# A nanobody against an anti-sigma factor antagonist

The target, an anti-sigma factor antagonist from Flavobacteriales: MNLKFSTIIEGDCSIVMLSGKILSDGDIEGLSNHIDQLTNWKVIFDLSQLSHINSSGISVFVKTMTKCRINHGDLMITNPNKMISQLFEITKMNEVFTIQNSNEAALNQFK

The starting nanobody: QVQLVESGGGSVQAGGSLRLSCAASGYTLSTKEVAWFRQAPGKGDERVAVIIGLVSISNYADSVKGRFTISQDNAKNTVYLQMNSLKPEDTALYYCASKSPKALLDDYENWGQGTQVTVSS

Predicted complex (target, then binder):
Amino acid sequence: MNLKFSTIIEGDCSIVMLSGKILSDGDIEGLSNHIDQLTNWKVIFDLSQLSHINSSGISVFVKTMTKCRINHGDLMITNPNKMISQLFEITKMNEVFTIQNSNEAALNQFK
Amino acid sequence: QVQLVESGGGSVQAGGSLRLSCAASGYTLSTKEVAWFRQAPGKGDERVAVIIGLVSISNYADSVKGRFTISQDNAKNTVYLQMNSLKPEDTALYYCASKSPKALLDDYENWGQGTQVTVSS
């Protein structure tokens, strides 16, 4: 496992902190299982300690967004590094995700 | 002039199937988020399915999961809702809506007028 994640609750929002790398099927399965156990549908993925993501990881992010939206919430992405930001641009995920510069900005937009 | 037009509704007996269509004109659906909603008598609107067109990733409300399938045909600029194993509680006005995936939660930009689905027991 190259990925670690933890969640804190801020009001009605879940902040999921991702650290390390999303590379393997095990990383993706672990993240998906963690997401399935969330209780709040206003979700922030904090990428400040995430160094790498693959295409399957991006698909899990989009799937999470659709799950949140079905349940009257949303997904916001915060703090992607330069390499991940460039990957989002190449894959057109900057047209799909709401990306914020800080968790505070994302929390404020949920208000 | 932009439009979404639903078709394929009707009456069917319980256990039956219907396929709804949501056809767009004046703009392209393939980069949009498209959702199917239903309005049943005495209930609020329910978002039953959503698809993110750019990546063809979808999700469903628990009430329809395993029975309904959302799909897209980009050549026809159309999104479908295949509804199988229909139940009387699926009786509703079904309508589609589209938005930019980045738009806020319920800020749908274009809405169809709806197509009635009636499921008799």
């Amino acid at each position: 496992m190259n990925l670690k994640f933890s969640t804190i609750i801020e009001g009605d929002c879940s902040i999921v902190m991702l650290s390390g790398k999303i590379l393997s099927d095990g990383d993706i399965e672990g993240l998906s299982n963690h997401i399935d156990q969330l209780t709040n549908w206003k979700v922030i993925f904090d990428l400040s300690q995430l160094s790498h993501i693959n295409s399957s990881g991006i698909s899990v992010f989009v799937k999470t967004m659709t799950k949140c939206r079905i349940n009257h919430g949303d997904l916001m992405i915060t703090n992607p590094n330069k390499m991940i930001s460039q990957l989002f641009e190449i894959t057109k995920m900057n047209e799909v995700f709401t990306i914020q510069n800080s968790n505070e900005a994302a929390l404020n937009q949920f208000k | 002039q932009v439009q979404l037009v639903e078709s394929g509704g009707g009456s069917v007996q319980a256990g039956g199937s219907l396929r709804l269509s949501c056809a767009a004109s004046g703009y392209t659906l393939s980069t949009k988020e498209v959702a199917w909603f239903r309005q049943a008598p005495g209930k609020g609107d329910e978002r039953v399915a959503v698809i993110i067109g750019l990546v063809s990733i979808s999700n469903y409300a628990d009430s329809v999961k395993g029975r309904f399938t959302i799909s897209q045909d980009n050549a026809k600029n159309t999104v479908y809702l295949q509804m199988n194993s229909l139940k009387p509680e699926d009786t509703a006005l079904y309508y589609c809506a589209s938005k930019s995936p980045k738009a806020l939660l319920d800020d749908y930009e274009n809405w169809g007028q709806g197509t009635q689905v009636t499921v008799s027991s």

The site centres on a target helix running through Val62, Lys63, Thr66, Arg69 and Ile70, with a second patch around Lys92 to Val96. The binder's CDR2 loop lies along the helix, while CDR3 reaches from target Arg69 to the second patch and on to Gln109. Residues are numbered sequentially along each chain, without an antibody numbering scheme.

All structures here are computer models, and every binding outcome is predicted from them rather than measured. Substitutions are always in the binder. Each design is compared with the incumbent, the best design so far, and its substitutions carry forward only if it takes that place.

## CDR2 and CDR3 across the site

If we swap in Asn59Asp and Ser100Arg, does the binder hold the target any differently?

Prediction: Yes, it holds far less well. In CDR2, Asp59 gains a salt bridge to target Lys63 but gives up asparagine's hydrogen bond to Thr66. Position 100, in CDR3, makes no steady contact either way. The lost bond may matter, though neither substitution can be blamed alone.

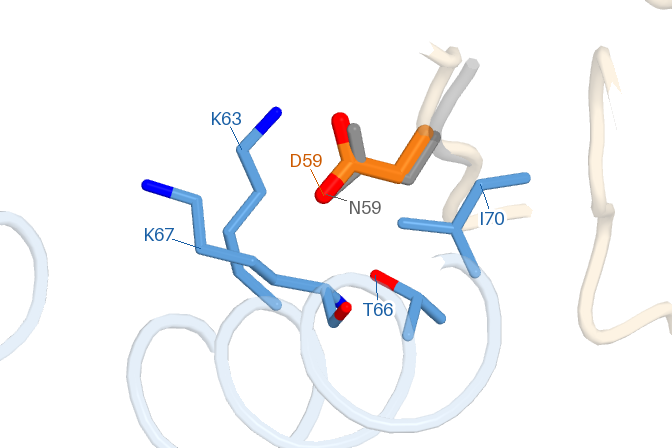
Asn59Asp beside target Lys63, Thr66, Lys67 and Ile70, with the old side chain gray, the new one orange and the target's residues blue. These views use one predicted model apiece and draw its polar contacts as dashes; the discussion ignores those that don't recur across predictions.

Does Ile52Leu outperform the incumbent at binding?

Prediction: No, it falls far short. CDR2's Ile52 rests against target Val62, Met65 and Thr66, whereas the leucine design finds no reliable placement. The two side chains are equal in size, so the position of the branch probably matters.

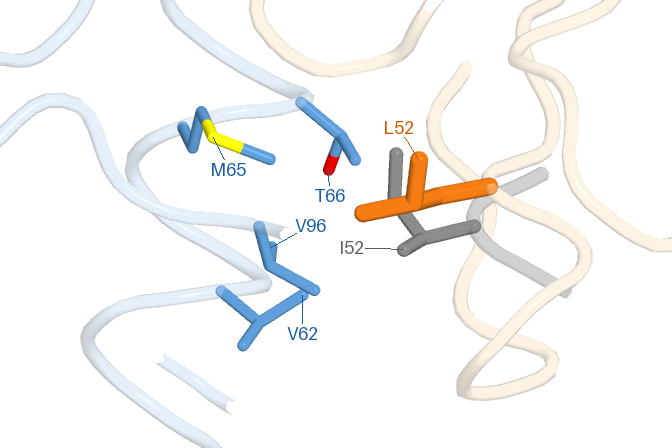
Ile52Leu with target Val62, Met65, Thr66 and Val96.

Do Lys99Glu and Lys102Met in CDR3 make this a weaker binder?

Prediction: Yes, much weaker. Lys99 sits near the like-charged target Arg69, so glutamate looks attractive there. Lys102, however, hydrogen-bonds to the backbone of target Asn94, which methionine's side chain cannot do. The design has no dependable binding arrangement, and the two effects cannot be separated.

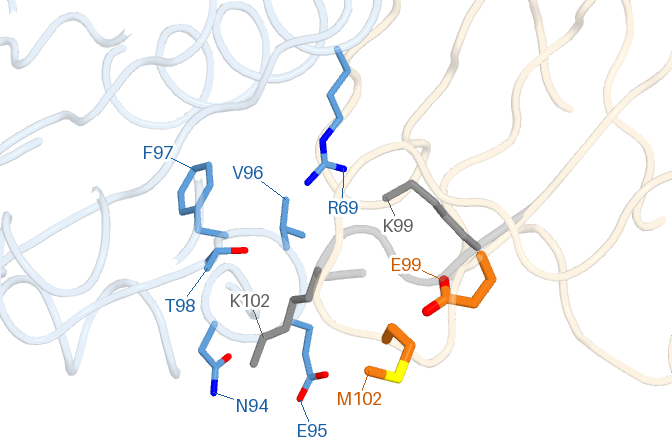
Lys99Glu and Lys102Met laid onto the incumbent's pose, near target Arg69 and Asn94 to Thr98.

Does Ser100Asn weaken or strengthen binding?

Prediction: Neither; it stays about level. Ser100 has no steady partner, and asparagine only brushes target Glu95, apparently too lightly to count. The incumbent stays.

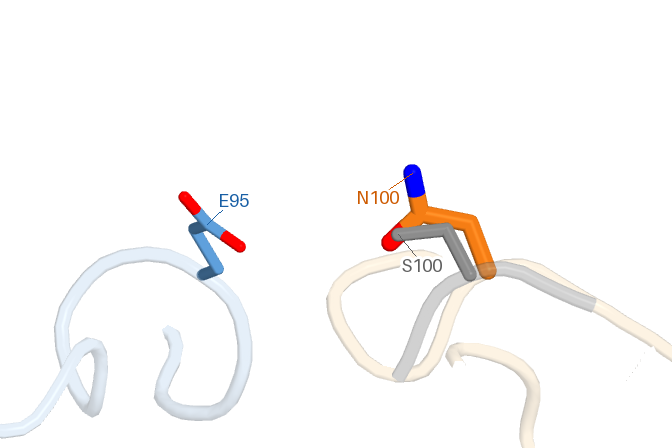
Ser100Asn near target Glu95.

With Ile57Ser swapped into CDR2, does the hold change?

Prediction: Not really. Isoleucine lies against target Ser59, Val62 and Lys63; serine trades that packing for a hydrogen bond to Thr66. Binder Leu54 and Val55 also pick up hydrophobic contacts, which may compensate. Ile57 is retained.

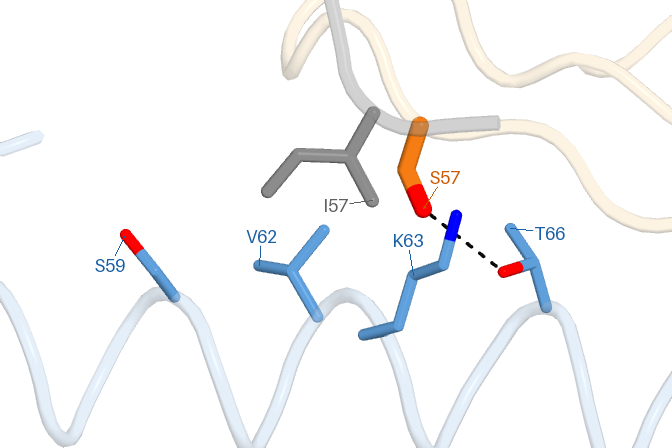
Ile57Ser with target Ser59, Val62, Lys63 and Thr66.

Does Pro101Glu in CDR3 bind better than the incumbent?

Prediction: No, far worse. Pro101 sits against target Val96 and hydrogen-bonds through its backbone to Arg69. With glutamate, the binder cannot be placed with confidence. Proline plausibly supplies both a rigid loop shape and a nonpolar surface that a flexible acid lacks.

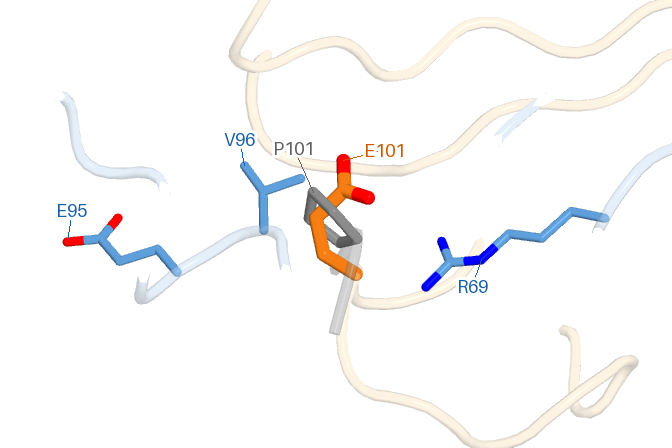
Pro101Glu among target Arg69, Glu95 and Val96.

Is the binder any weaker with Ser58Leu and Leu104Asn?

Prediction: Yes, by a wide margin. In CDR2, position 58 loses its backbone hydrogen bond to target Lys63; in CDR3, position 104 loses its packing on target Gln109. Binder Arg47 and Val50 also lose contacts with the helix. Either substitution could be responsible.

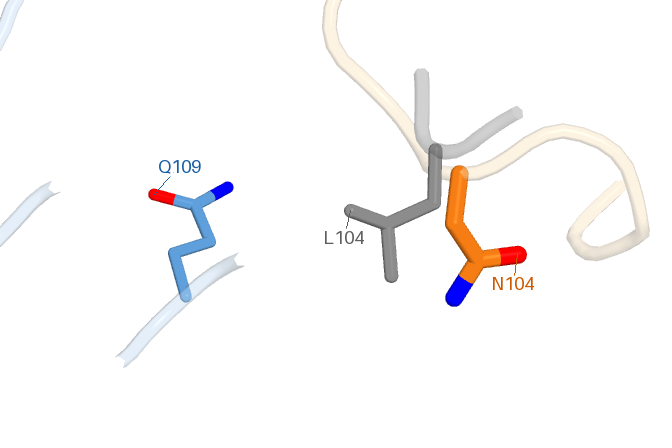
Leu104Asn near target Gln109.

## CDR3 and its neighbouring loops

Do Lys99Ile and Leu104Phe weaken or strengthen binding?

Prediction: They weaken it. Isoleucine removes the like charge near target Arg69 and makes no steady contact, while phenylalanine extends the packing from target Gln109 to Met76 and Phe110. Both look helpful, so these contacts do not explain the decline.

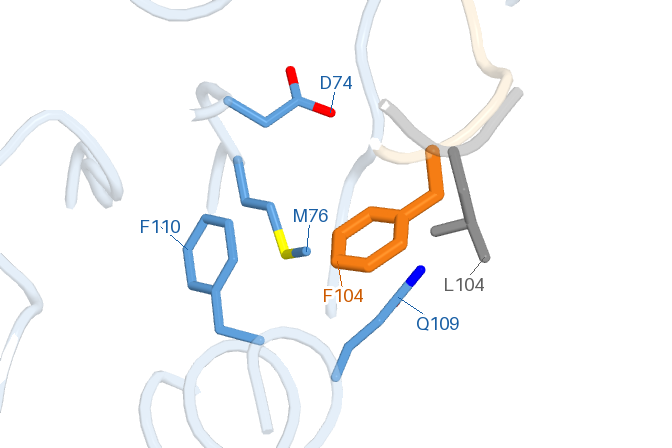
Leu104Phe with target Asp74, Met76, Gln109 and Phe110.

If we swap in Ala103Arg, does the binder hold on differently?

Prediction: Yes, it holds on better, and this design becomes the incumbent. CDR3's Ala103 only grazes target Arg69, whereas Arg103 hydrogen-bonds to it through the backbone, and binder Glu33 adds packing against the same arginine. Since the new side chain has no steady partner, the benefit may come from how the loop sits.

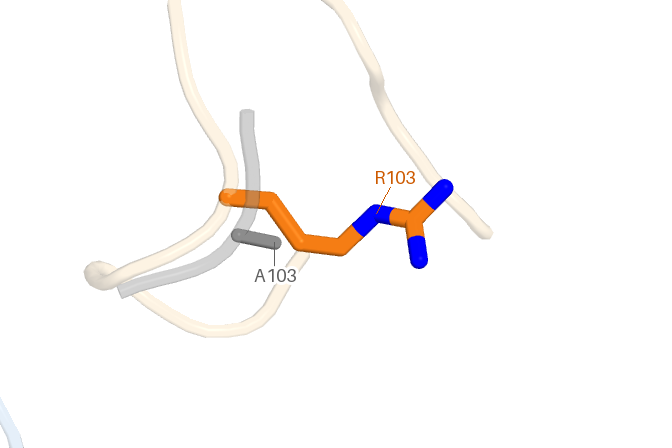
Ala103Arg, with no target residue close enough to be drawn.

Does the design with Thr31Asn and Gly53Val outperform this incumbent?

Prediction: Yes, it does, and both substitutions carry forward. Neither original residue contacts the target steadily. Afterwards CDR1's Asn31 just reaches target Glu95, CDR2's Val53 still has no partner, and binder Leu104 loses a contact with target Thr98. The contacts leave the gain unexplained, and neither substitution can take sole credit.

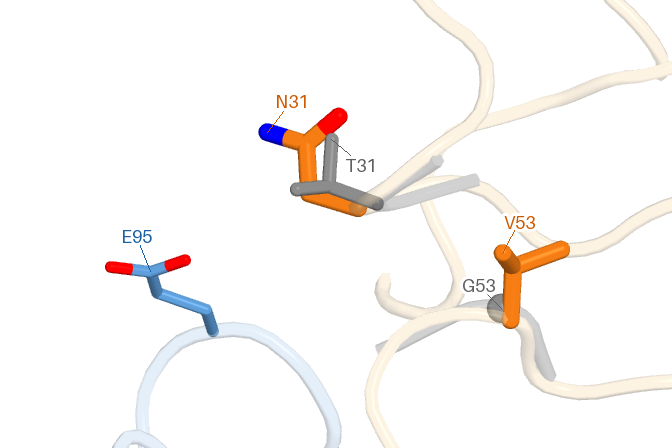
Thr31Asn and Gly53Val, with target Glu95.

## Around target Thr66 and Arg69

Do Asn59Gln and Arg103Tyr make a weaker binder?

Prediction: Yes, far weaker. The longer Gln59 reaches target Ile70 but loses the hydrogen bond to Thr66, and binder Val50 and Ser58 lose their helix contacts. Tyr103 makes a backbone bond to target Arg69, which Arg103 touches only lightly in the incumbent. Suspicion falls on position 59, without proof.

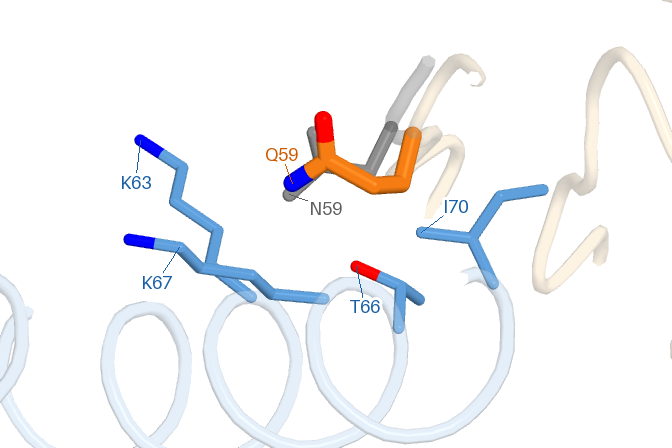
Asn59Gln with target Lys63, Thr66, Lys67 and Ile70.

Does Asn59Trp alone weaken or strengthen binding?

Prediction: It weakens it greatly. Tryptophan lies against target Thr66, Arg69 and Ile70, but the binder shifts and Val50 comes off the helix. Aspartate, glutamine and tryptophan all forfeit the hydrogen bond to target Thr66, suggesting that asparagine's length and amide group suit this spot.

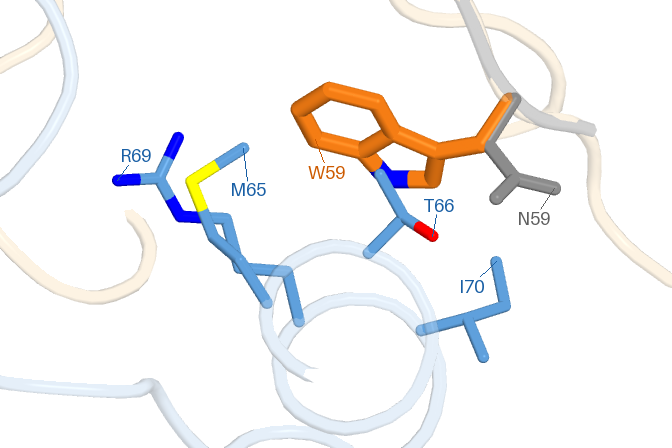
Asn59Trp, with the old binder laid onto the new pose, beside target Met65, Thr66, Arg69 and Ile70.

If Glu33Thr goes into CDR1, is the hold any different?

Prediction: Yes, much of it is lost. The salt bridge to target Arg69 becomes an ordinary hydrogen bond, and binder Ile52, Val55 and Ile57 each shed a helix contact. A short, neutral side chain seems a poor replacement for the acid that pairs with this arginine.

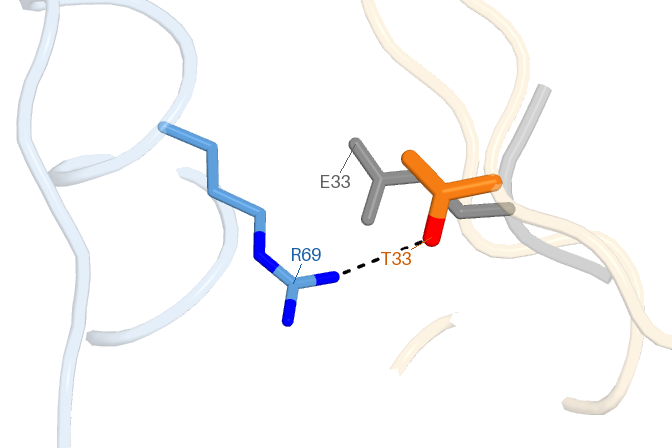
Glu33Thr facing target Arg69.

## The flanks of the helix and the adjoining strand

Does Leu105Gly in CDR3 outperform the incumbent?

Prediction: Yes, and it becomes the new incumbent. Leucine packs against target Gly73 and Asp74 and makes a backbone hydrogen bond to Asp74. Glycine keeps only the bond. Removing the side chain may let the main chain settle more comfortably against the target strand.

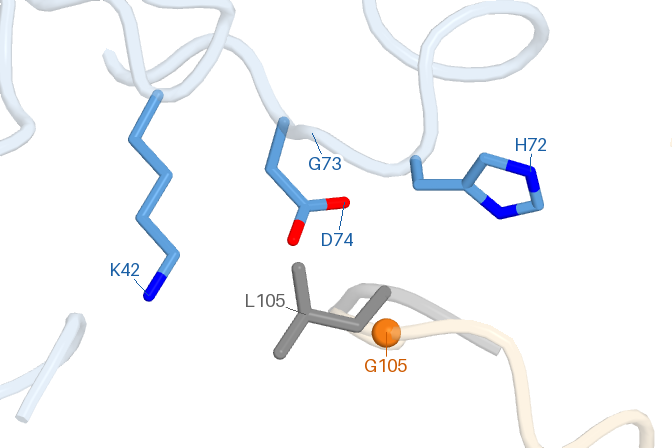
Leu105Gly with target Lys42, His72, Gly73 and Asp74.

Does Ser58Ile leave the binder weaker?

Prediction: Yes, markedly weaker. As in the leucine design, the backbone bond to target Lys63 disappears, and framework residue Arg47 lets go of target Arg69. Here the substitution stands alone, suggesting that a bulky, branched hydrophobic side chain disturbs how CDR2 sits.

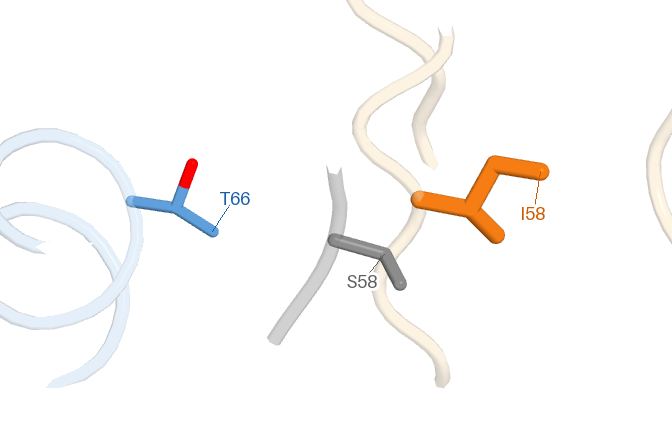
Ser58Ile near target Thr66.

Do Ser58Ala and Asp106Lys weaken or strengthen binding?

Prediction: Neither; it is roughly steady, and the incumbent stays. Ala58 keeps the backbone bond to target Lys63, so serine's hydroxyl appears dispensable. In CDR3, Lys106 gives up aspartate's hydrogen bond to target His72 and finds no other partner.

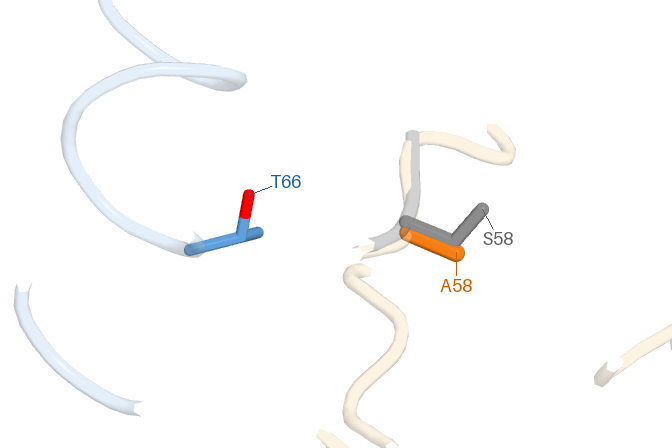
Ser58Ala near target Thr66.

If we swap in Asp106Leu, does the hold change?

Prediction: No, it is much as before. Leucine also loses the bond to target His72 and makes no steady contact, so that bond probably contributes little. Asp106 remains.

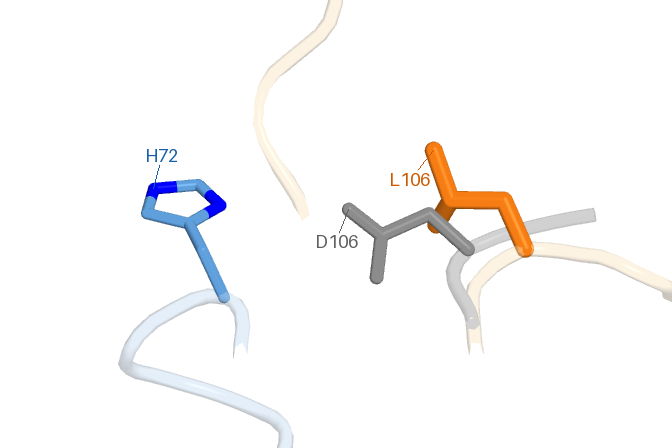
Asp106Leu near target His72.

Does Ser58Gln outperform the incumbent?

Prediction: No, they perform alike, and serine stays. Glutamine is large, yet it preserves the backbone bond to target Lys63. Across the variants at 58, the outcome follows that bond more closely than side-chain size.

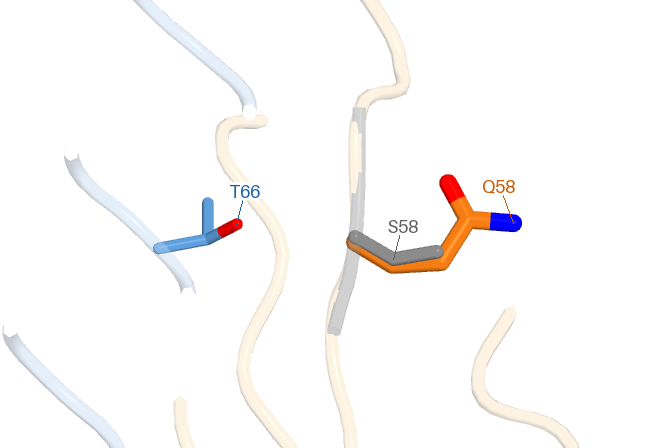
Ser58Gln near target Thr66.

Does Val50Lys in CDR2 make this a weaker binder?

Prediction: Yes, far weaker. Valine nestles against target Thr66 and Ile70, while the lysine design has no trustworthy placement. A long, charged side chain is probably hard to fit into this nonpolar contact, especially near the positive target residues Lys67 and Arg69.

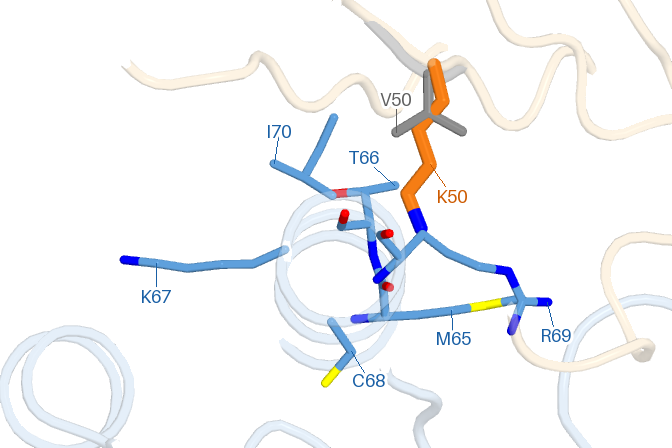
Val50Lys laid onto the incumbent's pose, beside target Met65 to Ile70.

## The whole interface

The best design carries Thr31Asn, Gly53Val, Ala103Arg and Leu105Gly. It is predicted to bind far better than the start, with a confidently modelled interface.

Its sequence: QVQLVESGGGSVQAGGSLRLSCAASGYTLSNKEVAWFRQAPGKGDERVAVIIVLVSISNYADSVKGRFTISQDNAKNTVYLQMNSLKPEDTALYYCASKSPKRLGDDYENWGQGTQVTVSS

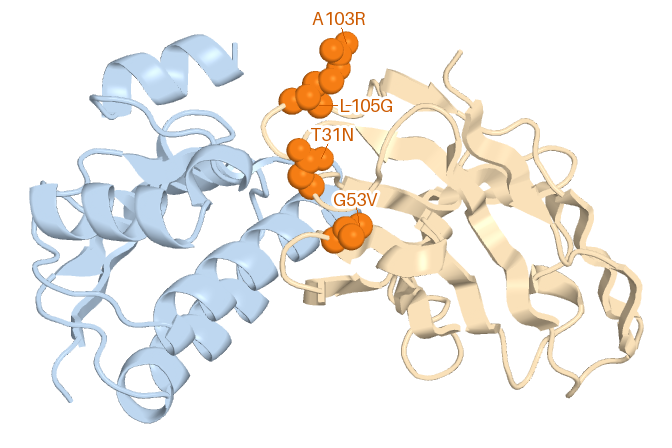
The final complex, with the target pale blue, the binder pale orange and the side chains that differ from the start as orange spheres.

## What this target wants from a binder

Along the target helix, the predictions favor compact, branched hydrophobic side chains: binder Val50 against Thr66 and Ile70, and Ile52 against Val62 and Thr66. They favor asparagine at binder position 59, hydrogen-bonded to target Thr66, and a residue at 58 that preserves the backbone bond to target Lys63, such as serine, alanine or glutamine.

Target Arg69 appears to be the polar anchor. The predictions favor an acid at binder position 33 to pair with it and proline at 101, alongside the backbone contact made by binder Arg47. Elsewhere in CDR3 they favor arginine over alanine at 103, and glycine over leucine at 105, where the main chain meets target Asp74. Asn31 and Val53 are supported only as a pair. Binder Lys99, Lys102 and Leu104 are prudent to keep, although none is tested alone. Positions 57 and 106 tolerate the substitutions tried, and 100 accepts asparagine.

The predictions disfavor lysine at binder position 50, leucine at 52, branched hydrophobic residues at 58, tryptophan at 59, threonine at 33 and glutamate at 101. Above all, they discourage adding contacts at the expense of the binder's seat on the helix.